# Designing a minibinder for an ESAT-6-like protein

The site on this ESAT-6-like protein from Eubacterium cellulosolvens is a long stretch of helical surface where methionines, leucines and aromatic rings lie among charged and polar side chains. A binder has to cover the oily parts without crowding them, and without stranding polar groups away from water.

The target sequence: MSEQIKVTPEKLQATAEQFATEGEQVAATTGSMISIASSLSGAWQGAASSAYIAKLRGMEGNIQRLVRMVREHSNDLREMAQNYERAEAQNAEAAAALKQGEVH

The starting design, a 72-residue minibinder with two helices: SSDDDDDDDDDDDEAVDILKQFLKQVKKTSKNQLDLLRDLDSDEVKPYVEDLSEFFKDFIKNLKDVIKAIKS

Modelled complex:
Amino acid sequence: MSEQIKVTPEKLQATAEQFATEGEQVAATTGSMISIASSLSGAWQGAASSAYIAKLRGMEGNIQRLVRMVREHSNDLREMAQNYERAEAQNAEAAAALKQGEVH
Amino acid sequence: SSDDDDDDDDDDDEAVDILKQFLKQVKKTSKNQLDLLRDLDSDEVKPYVEDLSEFFKDFIKNLKDVIKAIKS
């Protein structure tokens, strides 16, 4: 019977780390880019500029939601990896017990 | 009369360039994170793919709207 396609604990751990790293990098870049754009829009003067600035600042709040979402999902991936590691360890103990009884 | 440099267009162009570079980075991050989750090939991560796809879709739309509003 073919082996089921399953994600490995190592892949889950690596994905969780890369996923969090990517999210933190875009969040840091967002803060810098919005700060720079807001400084430039301060020179725009006028009601239309105020509307753009407000929307830009709202996007900072959206990025904080992204960081929180990414952290939650990264933690869930790490929990999946730990659960799979426990199941693999239990299977390896059972297999080792069988192999000890079947000495070559 | 004194003619001050009309910098509103130059500042708008510079802000648009910064925001376009940011938009490009957000699109790349979206692709990288979604690809990371999809490469797991696991039904358990589908809700995470949906959450991220919806967030990035809305964020990219809002950012495009800001860029468009500055240019108009």

All structures and binding effects here come from computer modelling, with nothing measured at the bench. Each candidate adds mutations to the template, the best binder so far, and is compared with it.

1. L40F + D41N. Binder L40 rests against target V7, K11, L12 and T15, while D41 grazes target I5. The candidate is predicted to bind worse. F40 keeps the same neighbors, N41 has no lasting contact, and binder Q33 loses its hydrogen bond to the backbone of target F19. The bulkier ring may shift the helix without reaching anything new.

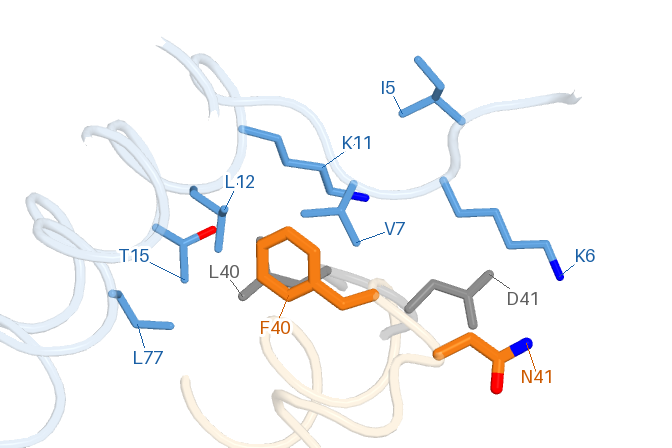
L40F + D41N near target I5, V7, K11, L12 and T15, with old side chains gray, new ones orange and target residues blue. Dashes in these pictures mark polar contacts in a single prediction; the text counts only contacts that most of the models share.

2. E44L + F55E + N62E. Binder E44 touches target M80 and hydrogen-bonds to Y84, F55 covers target N62, L66 and M69, and binder N62 meets target K55. Predicted binding is worse. E55 forms a salt bridge with target R65 but leaves L66, E62 hydrogen-bonds to target N62, and L44 only brushes target Y84. The new polar links probably do not repay the lost packing and hydrogen bond.

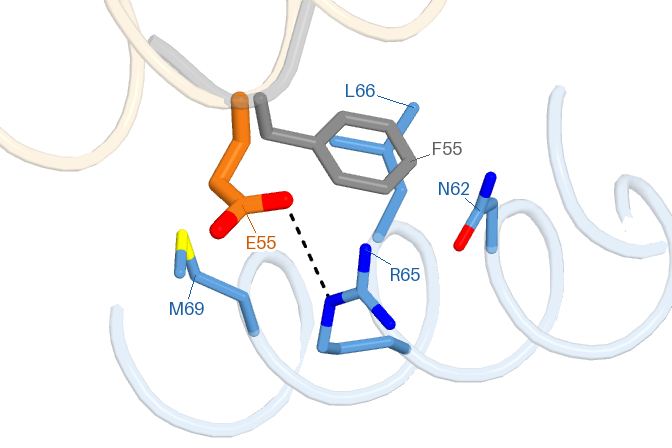
F55E among target N62, R65, L66 and M69.

3. L36I + F55H. Binder L36 leans on target Q18, and F55 spans target N62, L66 and M69. This pair is predicted to bind worse. I36 extends its contacts to target F19 and E22, but H55 retains only M69. A smaller, more polar ring is likely a poor cover for target L66.

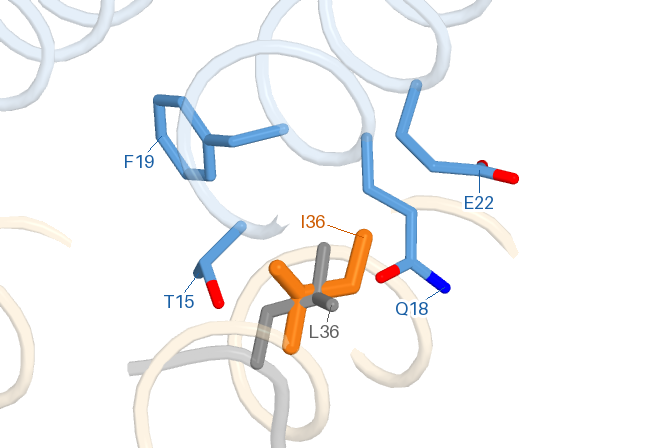
L36I beside target T15, Q18, F19 and E22.

4. I18L + A69S. Binder I18 sits against target M33 and I36, and A69 against target Y52. The model predicts worse binding. L18 keeps only target I36, while S69 leaves Y52 and just skims target K55. Both positions give up nonpolar contact, so either could be responsible.

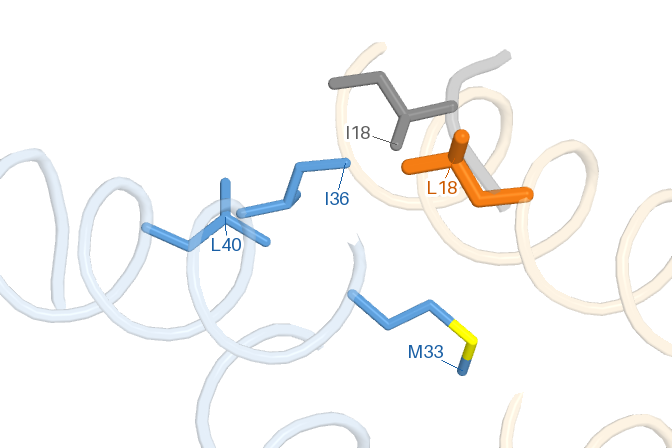
I18L near target M33, I36 and L40.

5. D11A + Y48F + F59N. Binder D11 grazes target L40 and A43. Y48 lies along target H73, D76, L77 and M80, hydrogen-bonding to D76, and F59 contacts target M59 and I63. Together they are predicted to bind worse. A11 stays peripheral, F48 loses the hydrogen bond and target M80, and N59 makes only glancing contact. Thinner packing along the second helix is a plausible cause.

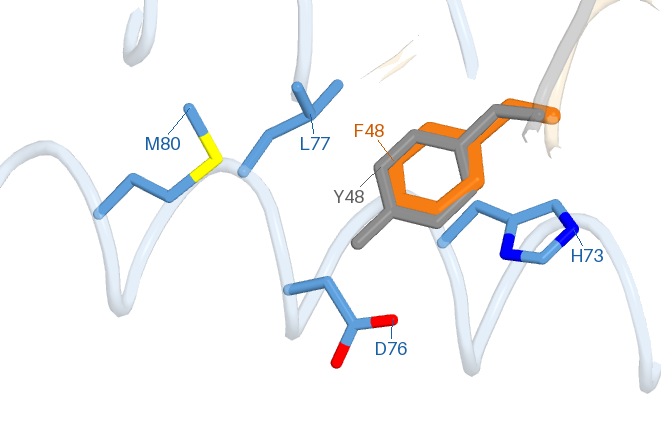
Y48F with target H73, D76, L77 and M80.

6. I18A + Y48F. Binder I18 touches target M33 and I36, and Y48 hydrogen-bonds to target D76 while lying against H73, L77 and M80. The candidate is predicted to bind better and becomes the template, carrying both mutations forward. A18 keeps target I36, and F48 keeps target H73 and D76 without the hydrogen bond. Contacts shrink, so they do not explain the gain, though alanine does favor helix formation.

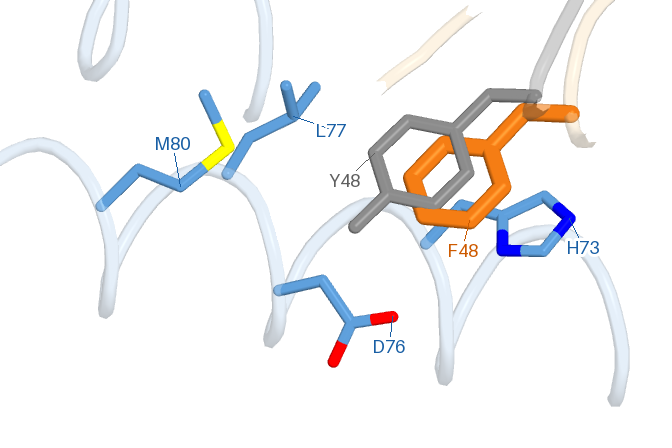
Y48F alongside target H73, D76, L77 and M80.

7. N62H + V66L. In the new template, binder N62 contacts target K55 and M59, and V66 contacts target Y52 and K55. Binding is predicted to be far worse. H62 finds no stable partner, while L66 trades target Y52 for L56 and M59. Larger side chains on neighboring turns may keep this helix from seating well.

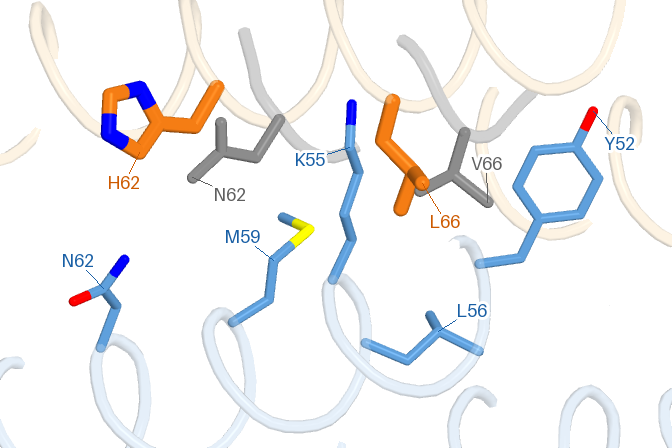
V66L + N62H facing target Y52, K55, L56, M59 and N62.

8. S42P + F55E + L63F. Binder S42, in the loop, brushes target M80, F55 lies on target N62 and L66, and L63 on target M59. This candidate is predicted to bind far worse. The model cannot place it reliably, so its contacts are unknown. Proline restricts the loop, glutamate brings charge to an oily patch and phenylalanine adds bulk, and any of these could hurt.

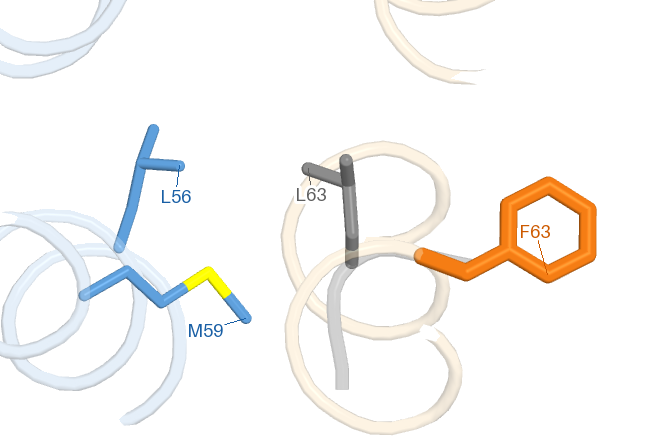
L63F near target L56 and M59, with the variant laid onto the earlier design's pose.

9. A15E + L40N + F55Y. Binder A15 touches target L40, the binder's own L40 meets target K11, L12 and T15, and F55 covers target N62 and L66. The prediction is far worse binding, with no trustworthy arrangement of the complex. Each mutation puts a polar group near a target leucine, where shedding water is likely to be costly.

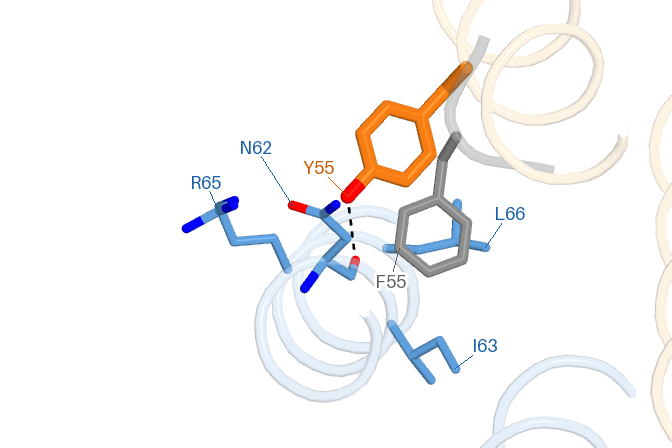
F55Y near target N62, I63, R65 and L66.

10. Q33Y + F55W + N62H. Binder Q33 touches target F19 and E22 and hydrogen-bonds to the F19 backbone. F55 rests on target N62 and L66, and binder N62 on target K55 and M59. The trio is predicted to bind far worse, and its position on the target is uncertain. All three side chains grow, so crowding is a reasonable guess.

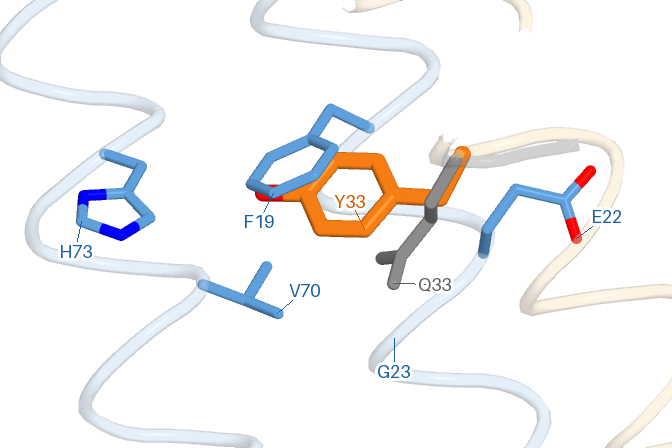
Q33Y near target F19, E22, V70 and H73, with the variant laid onto the earlier design's pose.

11. V26L + N62D. Binder V26 only skims target V26, and binder N62 contacts target K55 and M59. Worse binding is predicted. L26 remains marginal, while D62 keeps target M59 and forms a salt bridge with K55. The contacts offer no clear reason, although a charge beside methionine may cost more in lost hydration than the salt bridge returns.

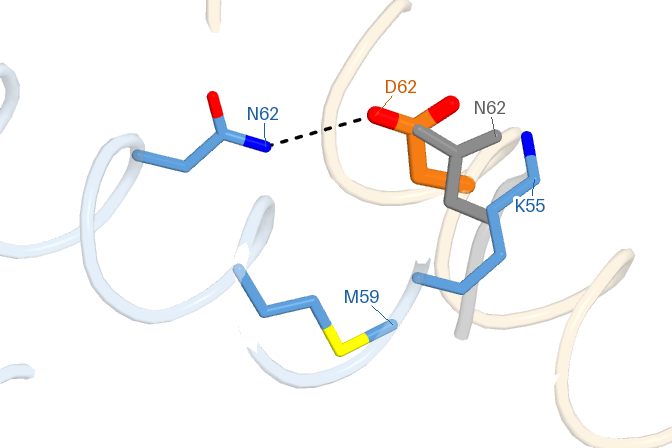
N62D with target K55, M59 and N62.

12. V26L + F55Y. Binder V26 grazes target V26, and F55 sits on target N62 and L66. These mutations are predicted to bind far worse. L26 drifts out of contact and Y55 holds only target L66. Since V26L also appeared in the milder loss of candidate 11, the tyrosine is the stronger suspect, perhaps because its hydroxyl fits poorly on this patch.

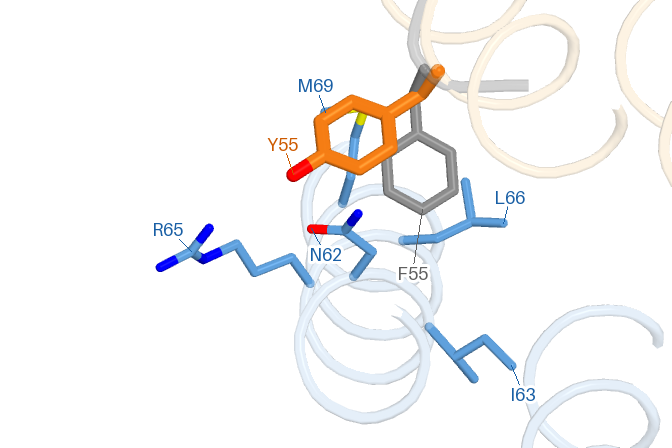
F55Y among target N62, I63, R65, L66 and M69.

13. F48M + F59N + A69Y. Binder F48 contacts target H73 and D76, F59 contacts target M59, N62 and I63, and A69 contacts target W44 and Y52. The result is predicted to bind far better, and all three mutations enter the template. Flexible M48 reaches target L77. N59 hydrogen-bonds to the backbone of target N62 and I63 and touches L66. Y69 lies against target Y52 and K55, with a hydrogen bond to the A48 backbone. Well-placed polar groups probably help, but the credit cannot be divided. F59N made no such bonds in candidate 5, so its value seems to depend on its surroundings.

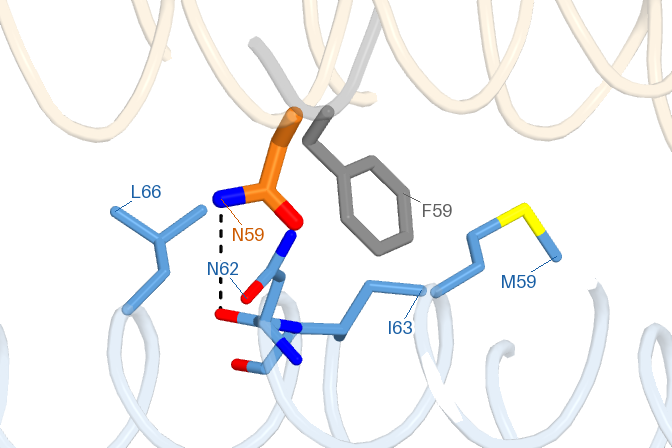
F59N beside target M59, N62, I63 and L66.

14. L19A + N62H. Binder L19 now bridges target M33 and M59, while binder N62 lightly touches target M59 and N62. The model predicts far worse binding. A19 reaches only target M33, H62 settles against target M59, and binder N59 loses its bond to the backbone of target N62. Shortening the leucine probably leaves a gap, though histidine at 62 has accompanied large losses before.

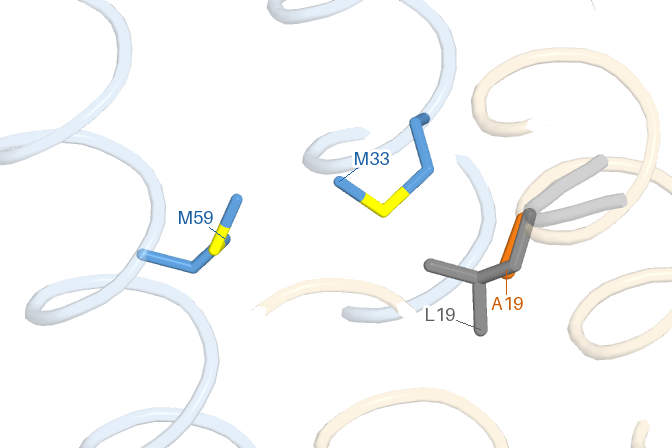
L19A with target M33 and M59.

15. D8E + L63F + V66F. Binder D8 has no lasting contact, while L63 and V66 both press on target M59. Predicted binding is far worse. E8 stays unengaged, F63 adds target M33 and I63, and F66 adds target Y52, K55 and L56. Yet binder L19 loses target M59, and N59 loses its bond to the backbone of target N62. The rings seem to gain their contacts by displacing their neighbors.

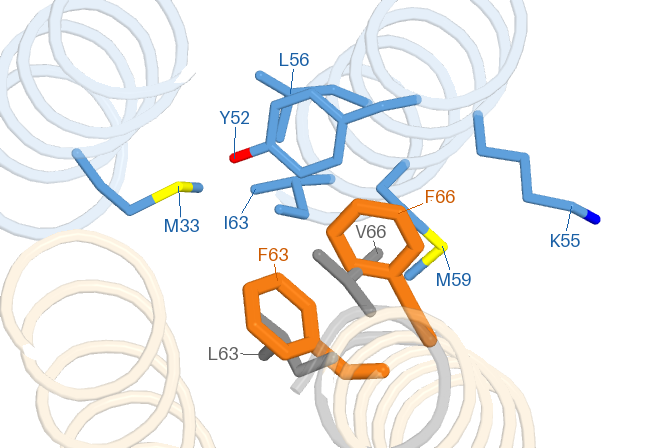
V66F + L63F among target M33, Y52, K55, L56, M59 and I63.

16. D39E + L40Q + E44V. Binder D39 holds target K11 through a salt bridge and a backbone hydrogen bond. L40 contacts target V7, K11 and L12, and E44 touches target M80 and hydrogen-bonds to Y84. This set is predicted to bind far worse, and no dependable bound structure emerges. Glutamine is likely too polar for the leucine's spot, and valine cannot make the glutamate's hydrogen bond.

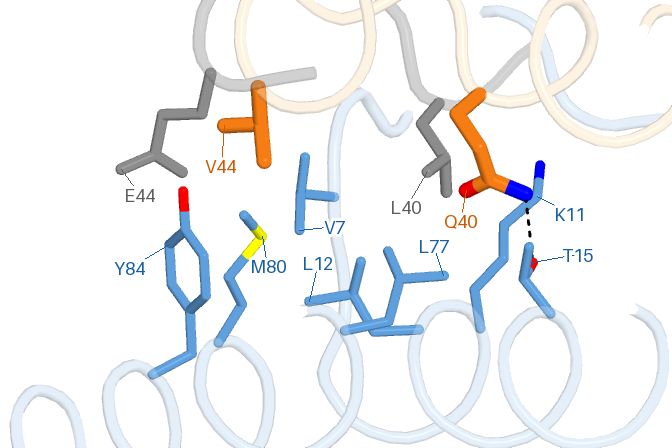
L40Q + E44V near target V7, K11, L12, M80 and Y84.

17. F22A + D39E + F55L. Binder F22 spreads over target V26, T29, T30, M33 and I63, D39 pairs with target K11, and F55 covers target R65, L66 and M69. The candidate is predicted to bind about the same, so the template stays. A22 keeps only target M33 and E39 hardly reaches target K11, but L55 preserves the phenylalanine's contacts. Leucine appears to supply the nonpolar cover needed there. The contacts do not explain why the other losses are tolerated.

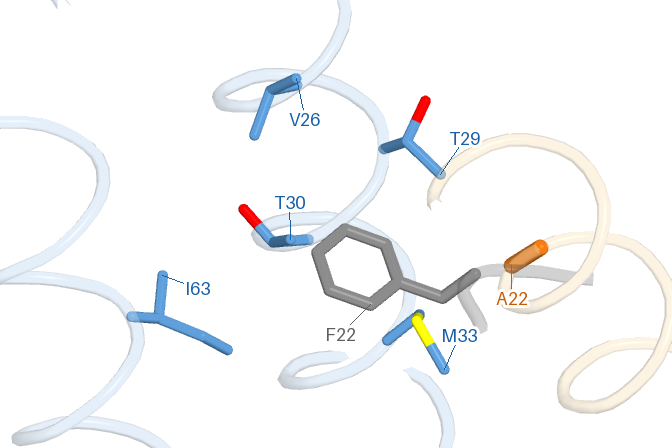
F22A near target V26, T29, T30, M33 and I63.

The best design is candidate 13, which differs from the start by I18A + F48M's net change at position 48 (Y48M) + F59N + A69Y. It is predicted to bind far better than the starting design, and its modelled interface is confident.

Its sequence: SSDDDDDDDDDDDEAVDALKQFLKQVKKTSKNQLDLLRDLDSDEVKPMVEDLSEFFKDNIKNLKDVIKYIKS

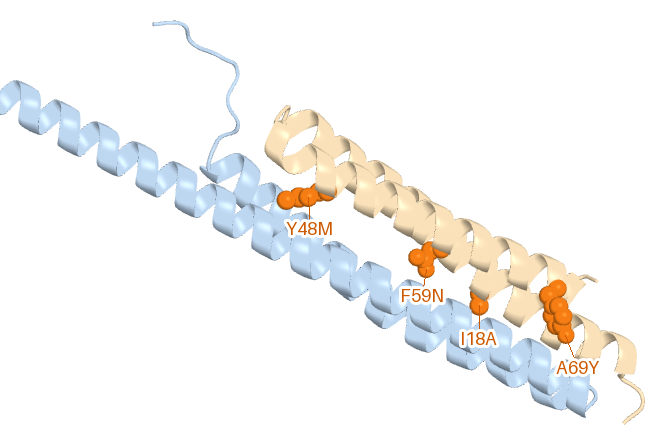
The final complex, with the target pale blue, the binder pale orange and side chains that differ from the start as orange spheres.

The predictions favor a nonpolar interface with closely fitted side chains, though every inference comes from mutations tested in groups. Binder L19, L63 and V66 gather around target M59, and leucine suits binder position 40, beside target V7 and L12. Position 55 wants phenylalanine, or possibly leucine, over target L66 and M69. The best design also has a small alanine at 18 and a flexible methionine at 48 that reaches target L77.

Among polar contacts, the predictions favor binder N59 and Y69 bonding to the target backbone, in combination with M48, and keeping binder E44 paired with target Y84. The broad packing of binder F22 and the salt bridge from D39 look more negotiable.

The changes to avoid, by these predictions, are polar or oversized residues at binder positions 40 and 55, extra bulk at 63 and 66, histidine or an acid at 62, and a shortened side chain at 19. An added salt bridge or a wider spread of contacts is not enough by itself to improve predicted binding.